# Mutating a nanobody against an Hpt domain-containing protein

The target is an Hpt domain-containing protein from Poseidonocella sedimentorum.

Target sequence: MGKVSELRRTECAGLEAAPLEILTRVLDPYQAEEVLCNALEELAVRLGHLERICAARDEAGIRMAASGVSKVAGRLGMIRLVQVAGDLQQSLSNDDQVARAAIEARLMRLGEASLMAFWERQEYGC

Starting nanobody, numbered sequentially along the chain: DVQLVESGGGLVQAGGSLGLSCAASGTIASFNAMGWYRQAPGKQREMVATSMSGDSEFYADSAKGRFTISRDNAKNTVYLQMNSLKPEDTAVYYCNYIQFGRGGRPLSYWGQGTQVTVSS

Structure prediction before any mutation:
């Protein structure tokens, strides 16, 4: 069992097992794996899109993209990622570009850490 | 449709340093992870260090502070600088490429491996 260093641990602190545990109780292992892998890929697509929209400084686009990330993250039990996606949406009301940029960077780091955490877990379990 | 070319490795004395590199070619996704795993005889393969295309870096506890991962996105190449090497770092080191964001399952590609041997 390998451990990922401090950055991953901190950014993945909100990774909850409850939604994943529920999936494995109601689906056979193959179906559960398929659902999780599809959701993981959807998260990756939405994070890539969010990164592009943030670079373009499209505020309406950022709000919509962050909402998309929050929804998928919620299905995956990534509580911290849901919280930070919400923070990004709220930051659009505060008109503070420095704070927004910091939240955007944190969201991307946490999203990447969450993808790696799920990838490592899937490789081990699969 | 991704090929990985590893280089580096070899024999080094304890306390020494060694650099690894891995170049990816083919159809490279913009959202990916590149890094190294290692496998010592009789042990399971373990992550050593991983660099995400979006700047996140991850290290195993055993590598933190001694190993540094870096990447050159223009060359699709990832580097691992290993310092203060210990005999327990002896293993076959595998380059790994994971692509995300293409729909379906994530795809993982592995290099052929390069031997790193640290003598006491």
């Amino acid at each position: 069992m390998g451990k990922v260093s401090e950055l991953r641990r901190t950014e993945c602190a909100g990774l909850e097992a409850a939604p994943l545990e529920i999936l494995t109780r109601v689906l056979d292992p193959y179906q559960a794996e398929e659902v999780l892998c599809n959701a993981l890929e959807e998260l990756a697509v939405r994070l890539g899109h969010l990164e592009r929209i943030c670079a373009a400084r499209d505020e309406a686009g950022i709000r919509m993209a962050a909402s998309g990330v929050s929804k998928v993250a919620g299905r995956l039990g990534m509580i911290r990622l849901v919280q930070v996606a919400g923070d990004l949406q709220q930051s659009l009301s505060n008109d503070d570009q420095v704070a927004r940029a910091a939240i955007e960077a944190r969201l991307m780091r946490l999203g990447e850490a969450s993808l790696m955490a799920f990838w490592e877990r899937q490789e081990y379990g699969c | 449709d991704v090929q990985l070319v590893e280089s580096g490795g070899g024999l080094v004395q304890a306390g020494g340093s060694l650099g690894l590199s891995c170049a990816a070619s083919g159809t490279i996704a913009s959202f990916n992870a590149m890094g190294w795993y290692r496998q010592a005889p009789g042990k399971q393969r373990e992550m050593v260090a991983t660099s995400m295309s979006g700047d996140s870096e991850f290290y195993a506890d055993s590598a933190k502070g001694r190993f540094t991962i870096s990447r050159d996105n223009a060359k699709n190449t990832v580097y691992l600088q290993m310092n203060s090497l210990k005999p327990e770092d002896t293993a076959v080191y595998y380059c790994n490429y994971i692509q995300f964001g293409r729909g379906g399952r994530p795809l993982s590609y592995w290099g052929q491996g390069t031997q790193v041997t640290v003598s006491s």

Every structure and outcome here was computed rather than measured, with each effect judged by comparing predicted interfaces.

1. The first variant combined R102Y and P106I in the nanobody's CDR3. In the starting design, which served as the reference, Arg102 made a backbone hydrogen bond to the target's Glu41, and Pro106 rested against the target's Glu41 and Trp119. The variant underperformed in silico, and the reference stayed as it was. The model could not place the nanobody reliably, so there were no new contacts to interpret. Replacing a proline loosens a loop's backbone, and replacing an arginine removes a positive charge near an acidic residue, so either mutation could have been responsible.

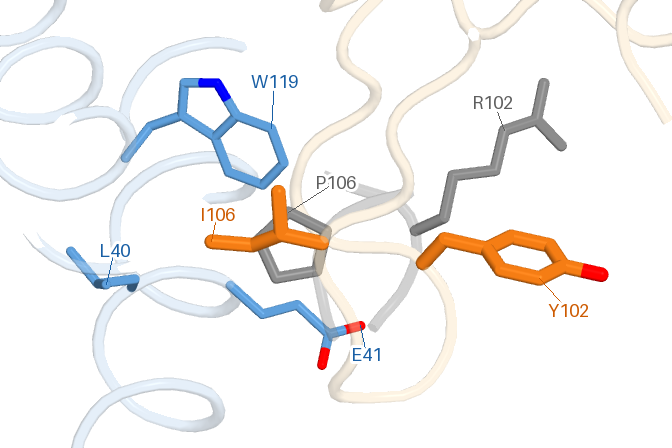
R102Y and P106I near the target's Leu40, Glu41 and Trp119, with old side chains in gray, new ones in orange and target residues in blue. In every panel, a dashed line is a polar contact in that particular model; the description keeps to bonds found in a majority of the models.

2. F58Y added a hydroxyl group to a CDR2 phenylalanine that lay against the target's Ala113 and Met116. Predicted binding was reduced, and the mutation was dropped. No dependable binding arrangement emerged, which leaves the cause uncertain. Alanine and methionine offer a nonpolar surface that suits a plain aromatic ring, and the hydroxyl may have lacked either room or a hydrogen-bonding partner.

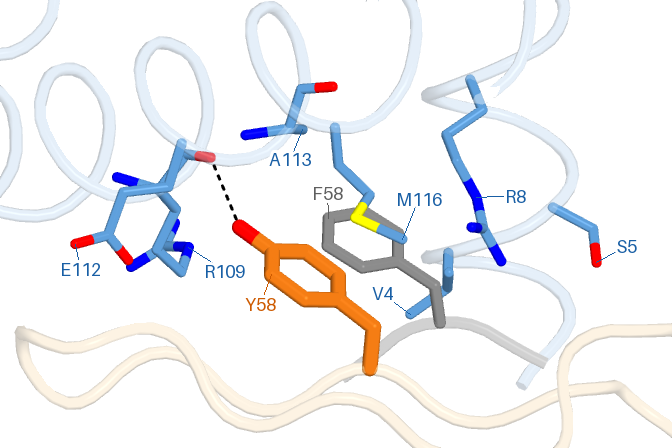
F58Y beside the target's Arg109, Glu112, Ala113 and Met116.

3. Next came F31W in CDR1 together with G104E in CDR3. The nanobody's Phe31 touched the target's Ala44, Glu112 and Leu115, while Gly104 only brushed Cys37, Asn38 and Glu41. Predicted affinity increased greatly, and this variant became the reference. Trp31 kept the contacts with Glu112 and Leu115 and reached Leu47 in place of Ala44, while Glu104 remained as peripheral as the glycine had been. Elsewhere, the nanobody's framework residue Met47 came into contact with the target's Glu120. The larger ring may have covered more nonpolar surface, or the glutamate may have steadied the loop, but this variant alone could not apportion the gain.

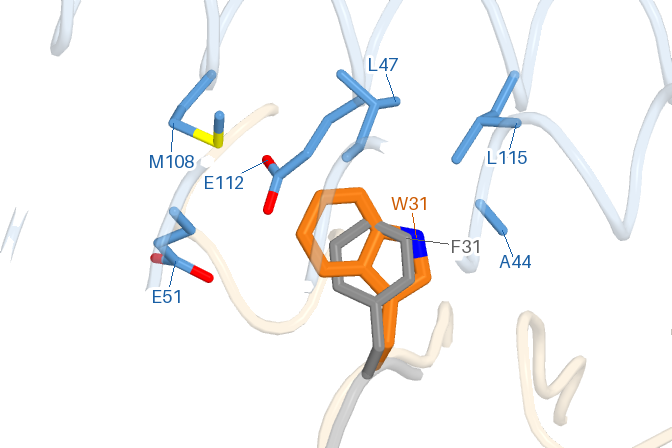
F31W among the target's Ala44, Leu47, Glu112 and Leu115.

4. T50M in CDR2 was paired with R105N in CDR3. In the reference, the nanobody's Thr50 contacted the target's Met116, and Arg105 lay against Cys126 at the target's C-terminus. The pair was predicted to be strongly deleterious, and neither mutation was kept. The modelled complex was too uncertain to read. Methionine may have been too long for the space beside Met116, while asparagine lacks the reach and charge that had let Arg105 form a salt bridge with the target's Glu33 in the starting design. The two effects could not be separated.

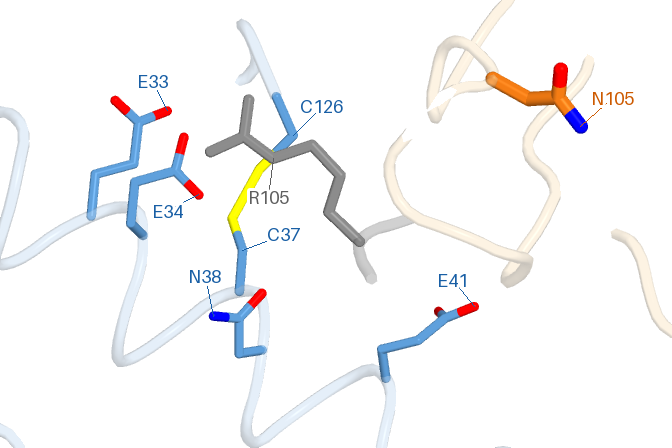
R105N, with the variant laid onto the earlier design's pose, near the target's Glu33, Cys37 and Cys126.

5. G54Y put a large aromatic side chain on a CDR2 glycine whose backbone hydrogen-bonded to the target's Glu112. Predicted affinity decreased, so the reference kept its glycine. Tyr54 preserved the backbone bond, hydrogen-bonded to the target's Glu51 and nestled against Glu51, Met108 and Glu112. The nanobody's Trp31 also gained a contact with Ala44 and a hydrogen bond to Glu112. In CDR3, however, Gly101 and Arg102 lost their backbone bonds to the target's Glu41, and Ser108 lost touch with Trp119. One reading is that fitting both Tyr54 and Trp31 around Glu112 came at the expense of CDR3's grip.

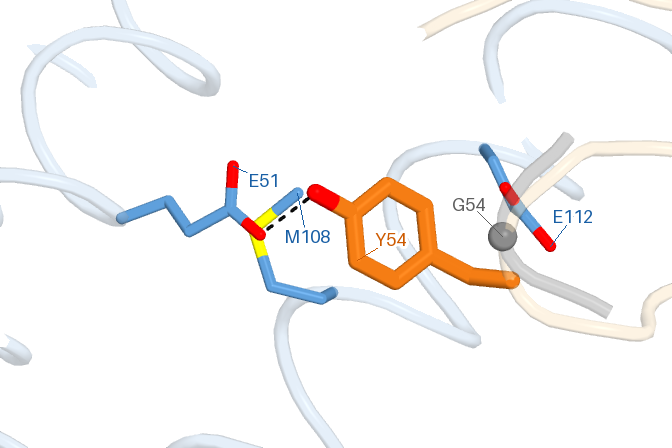
G54Y with the target's Glu51, Met108 and Glu112.

6. W31I exchanged the CDR1 tryptophan, which contacted the target's Leu47, Glu112 and Leu115, for a smaller, branched side chain. This variant outperformed the reference in silico and replaced it, carrying Ile31 and Glu104 forward. Ile31 sat against the target's Gly48, and the nanobody's Phe100 gained a contact with Trp119. Some interactions disappeared: the nanobody's Met47 and Ser108 no longer touched the target's Glu120 and Trp119, respectively, and Ser56 lost its backbone bond to Glu112. The contacts do not clearly explain the gain, although a compact hydrophobic residue might let the neighboring loops settle more comfortably.

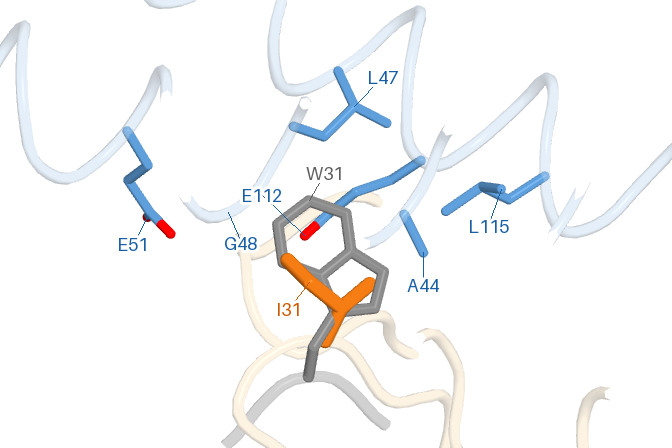
W31I near the target's Ala44, Leu47, Gly48 and Leu115.

7. Serines were introduced into CDR2 and CDR3 with D55S and G101S. The nanobody's Asp55 had only a marginal contact with the target's Glu112, whereas Gly101 made a backbone hydrogen bond to Glu41. Predicted binding was sharply reduced, and both mutations were discarded. The model found no convincing placement for the nanobody. Gly101 is the more natural suspect, since glycine allows close approaches and backbone angles that other residues resist, but a contribution from D55S could not be excluded.

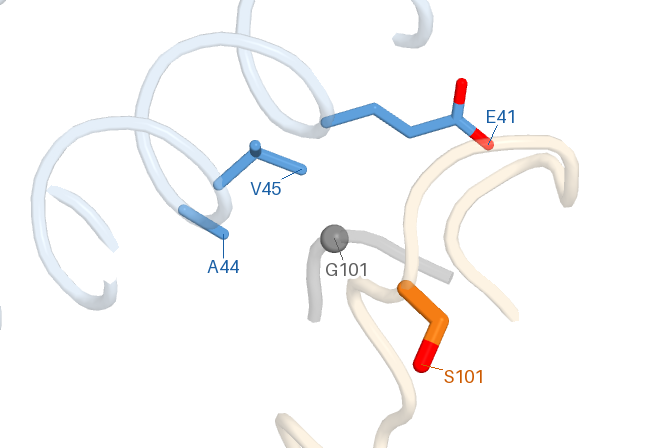
G101S beside the target's Glu41, Ala44 and Val45.

8. R102V replaced the long, charged CDR3 residue whose backbone bonded to the target's Glu41 with a short nonpolar one. The mutation was predicted to be neutral, and the reference retained Arg102. Val102 made the same hydrogen bond, suggesting that this position works mainly through its backbone and has little need of the charge. That shifts suspicion for the first variant toward P106I, although tyrosine at position 102 was never tested alone.

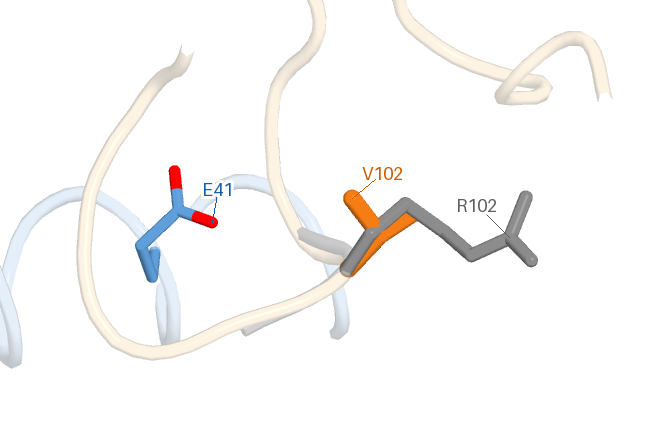
R102V next to the target's Glu41.

9. D55N removed the negative charge from the CDR2 aspartate that grazed the target's Glu112. Predicted binding was essentially unchanged, so Asp55 stayed. The nanobody shifted on the target, but Asn55 remained just as loosely associated with Glu112. Neutralizing an acid near another acid can relieve repulsion, yet here the side chain was probably too far from the surface for that to matter.

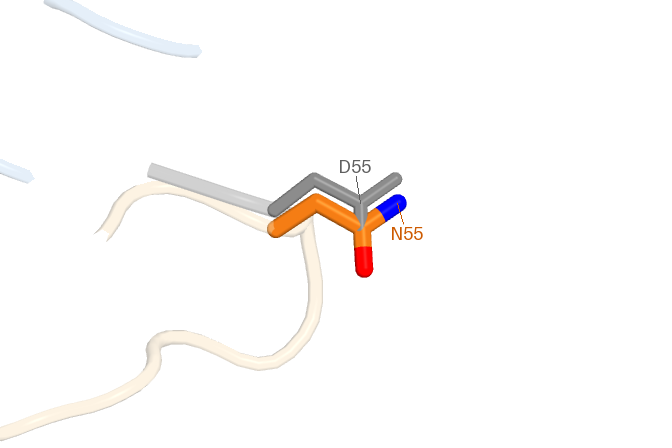
D55N, with no target residue close enough to be drawn.

10. E104G restored the original glycine in CDR3. In the reference, the nanobody's Glu104 sat close to the target's Glu34, a pairing of like charges. The variant underperformed by a wide margin in silico, and Glu104 was retained. Gly104 made only glancing contact with the target's Cys37, Asn38 and Glu41, while the nanobody's Ser108 regained its contact with Trp119. These changes do not account for the loss. Because the loop already has glycines at 101 and 103, another may make it too flexible. Whatever the cause, this reversion showed that Glu104 mattered to the prediction, and it suggests that G104E contributed to the gain in variant 3.

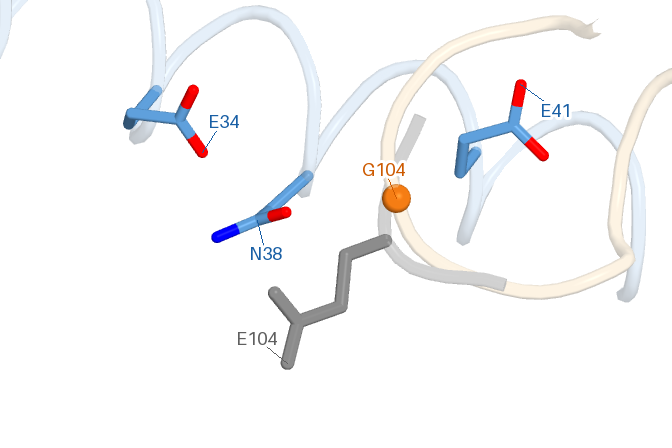
E104G near the target's Glu34, Asn38 and Glu41.

11. G101K placed a lysine at the CDR3 glycine whose backbone bonded to the target's Glu41. Predicted affinity fell steeply, leaving the reference in place. No trustworthy complex was obtained. Although a lysine could in principle pair with Glu41, the result suggests that space or backbone shape matters more than charge here. It also fits the idea that G101S contributed to the loss in variant 7.

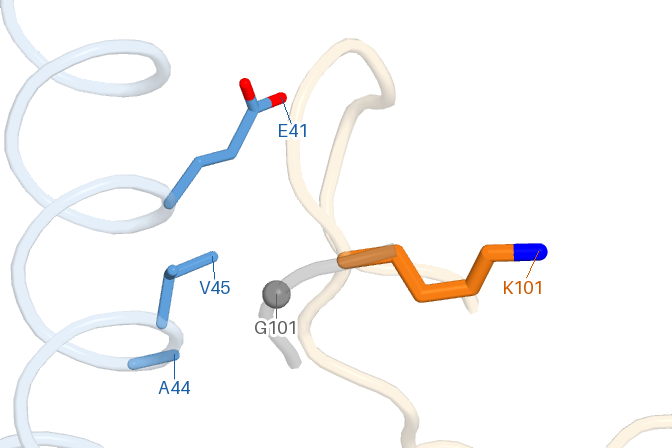
G101K beside the target's Glu41, Ala44 and Val45.

12. P106F swapped the CDR3 proline for an aromatic residue. In the reference, Pro106 was tucked against the target's Cys37, Glu41 and Trp119. The mutation was predicted to be highly deleterious and was not adopted. The model could not settle on a binding position. Phenylalanine might seem a good partner for a tryptophan, but it needs much more room than proline and does not restrain the backbone in the same way.

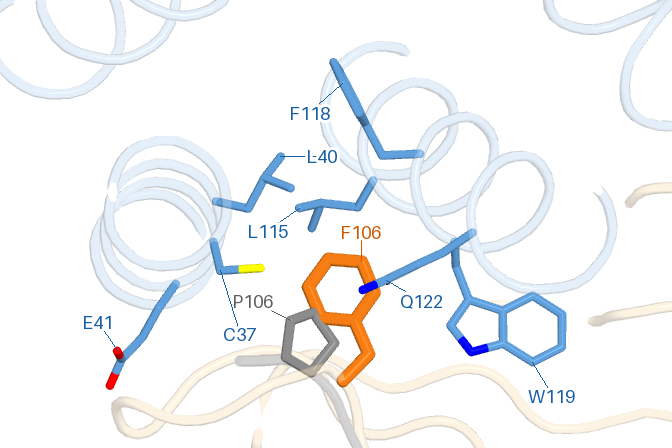
P106F among the target's Cys37, Leu40, Glu41 and Trp119.

13. P106M tried a slimmer, more flexible hydrophobic side chain in place of the same proline, again facing the target's Cys37, Glu41 and Trp119. Predicted binding was greatly reduced, and Pro106 stayed. This complex was also too uncertain to yield contacts. Methionine can adapt to many cavities, so the result hints that the site needs something besides hydrophobic surface, perhaps proline's compactness or rigidity.

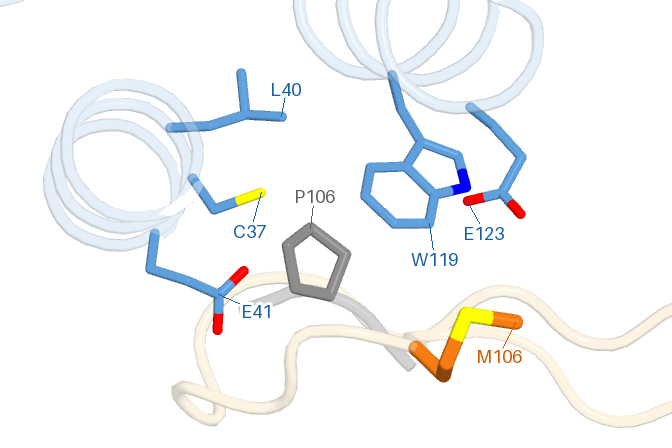
P106M, with the variant laid onto the earlier design's pose, near the target's Cys37, Leu40, Glu41 and Trp119.

14. P106V offered the target's Cys37, Glu41 and Trp119 a residue close in size to the proline they had touched. The variant fell far short of the reference in silico and was set aside. Val106 kept the contact with Trp119 but lost those with Cys37 and Glu41. The nanobody's Phe100 gained a contact with the target's Ala44, while the neighboring position in CDR3 suffered: Arg105, next to the new valine, lost its salt bridge to Glu33. Bulk alone therefore seems an insufficient explanation at position 106. All the replacements tried there fit the view that proline's ring shapes the loop and positions Arg105.

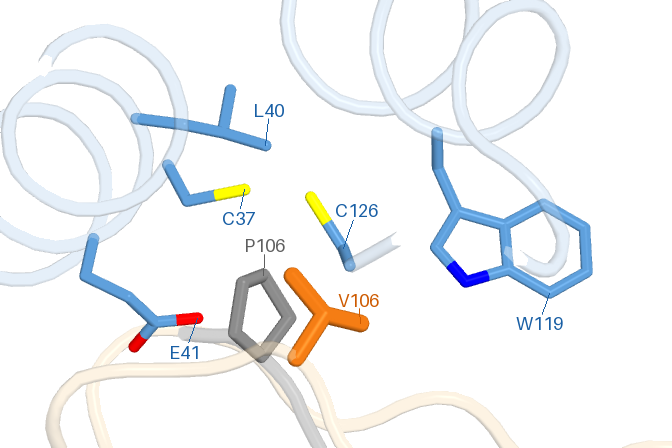
P106V with the target's Cys37, Leu40, Glu41 and Trp119.

15. G54Y was tried again, now on the reference carrying Ile31, where Gly54 still made its backbone hydrogen bond to the target's Glu112. Predicted affinity increased, and the variant became the reference. As in variant 5, Tyr54 hydrogen-bonded to the target's Glu51, lay against Glu51, Met108 and Glu112, and kept the backbone bond. This time the nanobody's Ser53, Asp55 and Ser56 also gained backbone bonds to Glu112, and CDR3 held on to Glu41. The two G54Y variants differed only at position 31, so the tyrosine's predicted value depended on that residue. Isoleucine probably left room for CDR2 to close around Glu112 in a way that tryptophan did not.

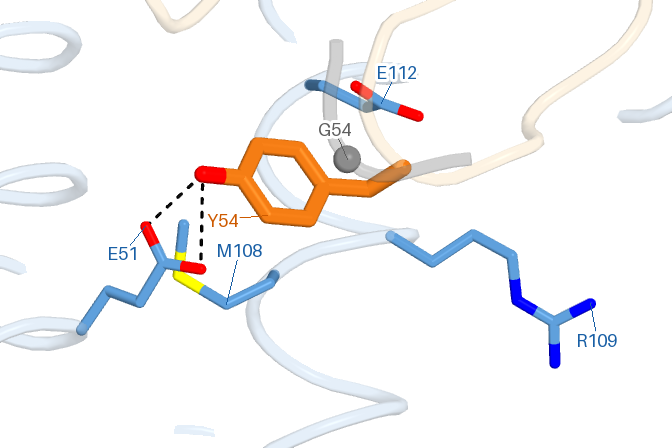
G54Y with the target's Glu51, Met108, Arg109 and Glu112.

Variant 15 was the best design overall. It carried F31I, G54Y and G104E relative to the starting nanobody, far outperformed it in silico, and had a confidently predicted interface.

Final sequence: DVQLVESGGGLVQAGGSLGLSCAASGTIASINAMGWYRQAPGKQREMVATSMSYDSEFYADSAKGRFTISRDNAKNTVYLQMNSLKPEDTAVYYCNYIQFGRGERPLSYWGQGTQVTVSS

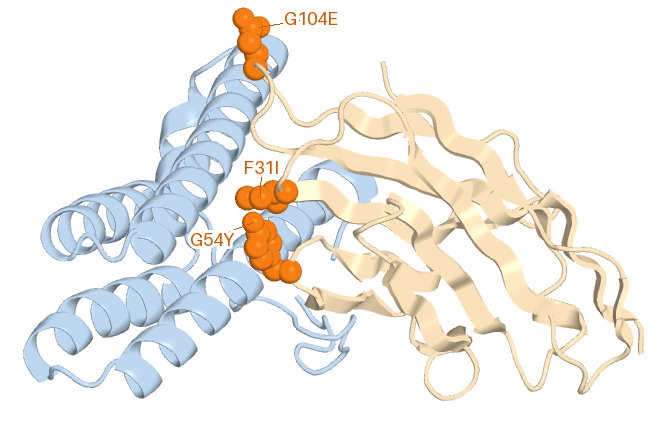
The whole final complex, with the target in pale blue, the nanobody in pale orange and the side chains that differ from the start as orange spheres.

For this largely helical site, the predictions favor a hydrophobic center flanked by backbone hydrogen bonds to glutamates. The nanobody's Ala33, Met52, Phe58, Ile98 and Phe100 cover the target's Met116, with Ile98 and Phe100 also reaching Trp119. Position 58 did better as phenylalanine than as tyrosine. Position 31 favors a compact hydrophobic residue, with isoleucine meeting the target's Ala44, Leu47 and Leu115 in the final model.

On one flank, the backbone of nanobody residues 53 to 56 bonds to the target's Glu112, helped by Ser56, and Tyr54 extends the interface to Glu51 and Met108. On the other, the backbone of residues 101 to 103 holds the target's Glu41. Here the predictions favor glycine at 101, glutamate over glycine at 104, and proline at 106. Arg105 supplies a salt bridge to the target's Glu33, and the framework's Tyr37 hydrogen-bonds to Glu120. Positions 55 and 102 appear more forgiving, tolerating asparagine and valine, respectively.

The predictions argue against adding a side chain at 101, replacing Pro106 with other hydrophobic residues, introducing T50M and R105N together, or combining Tyr54 with Trp31.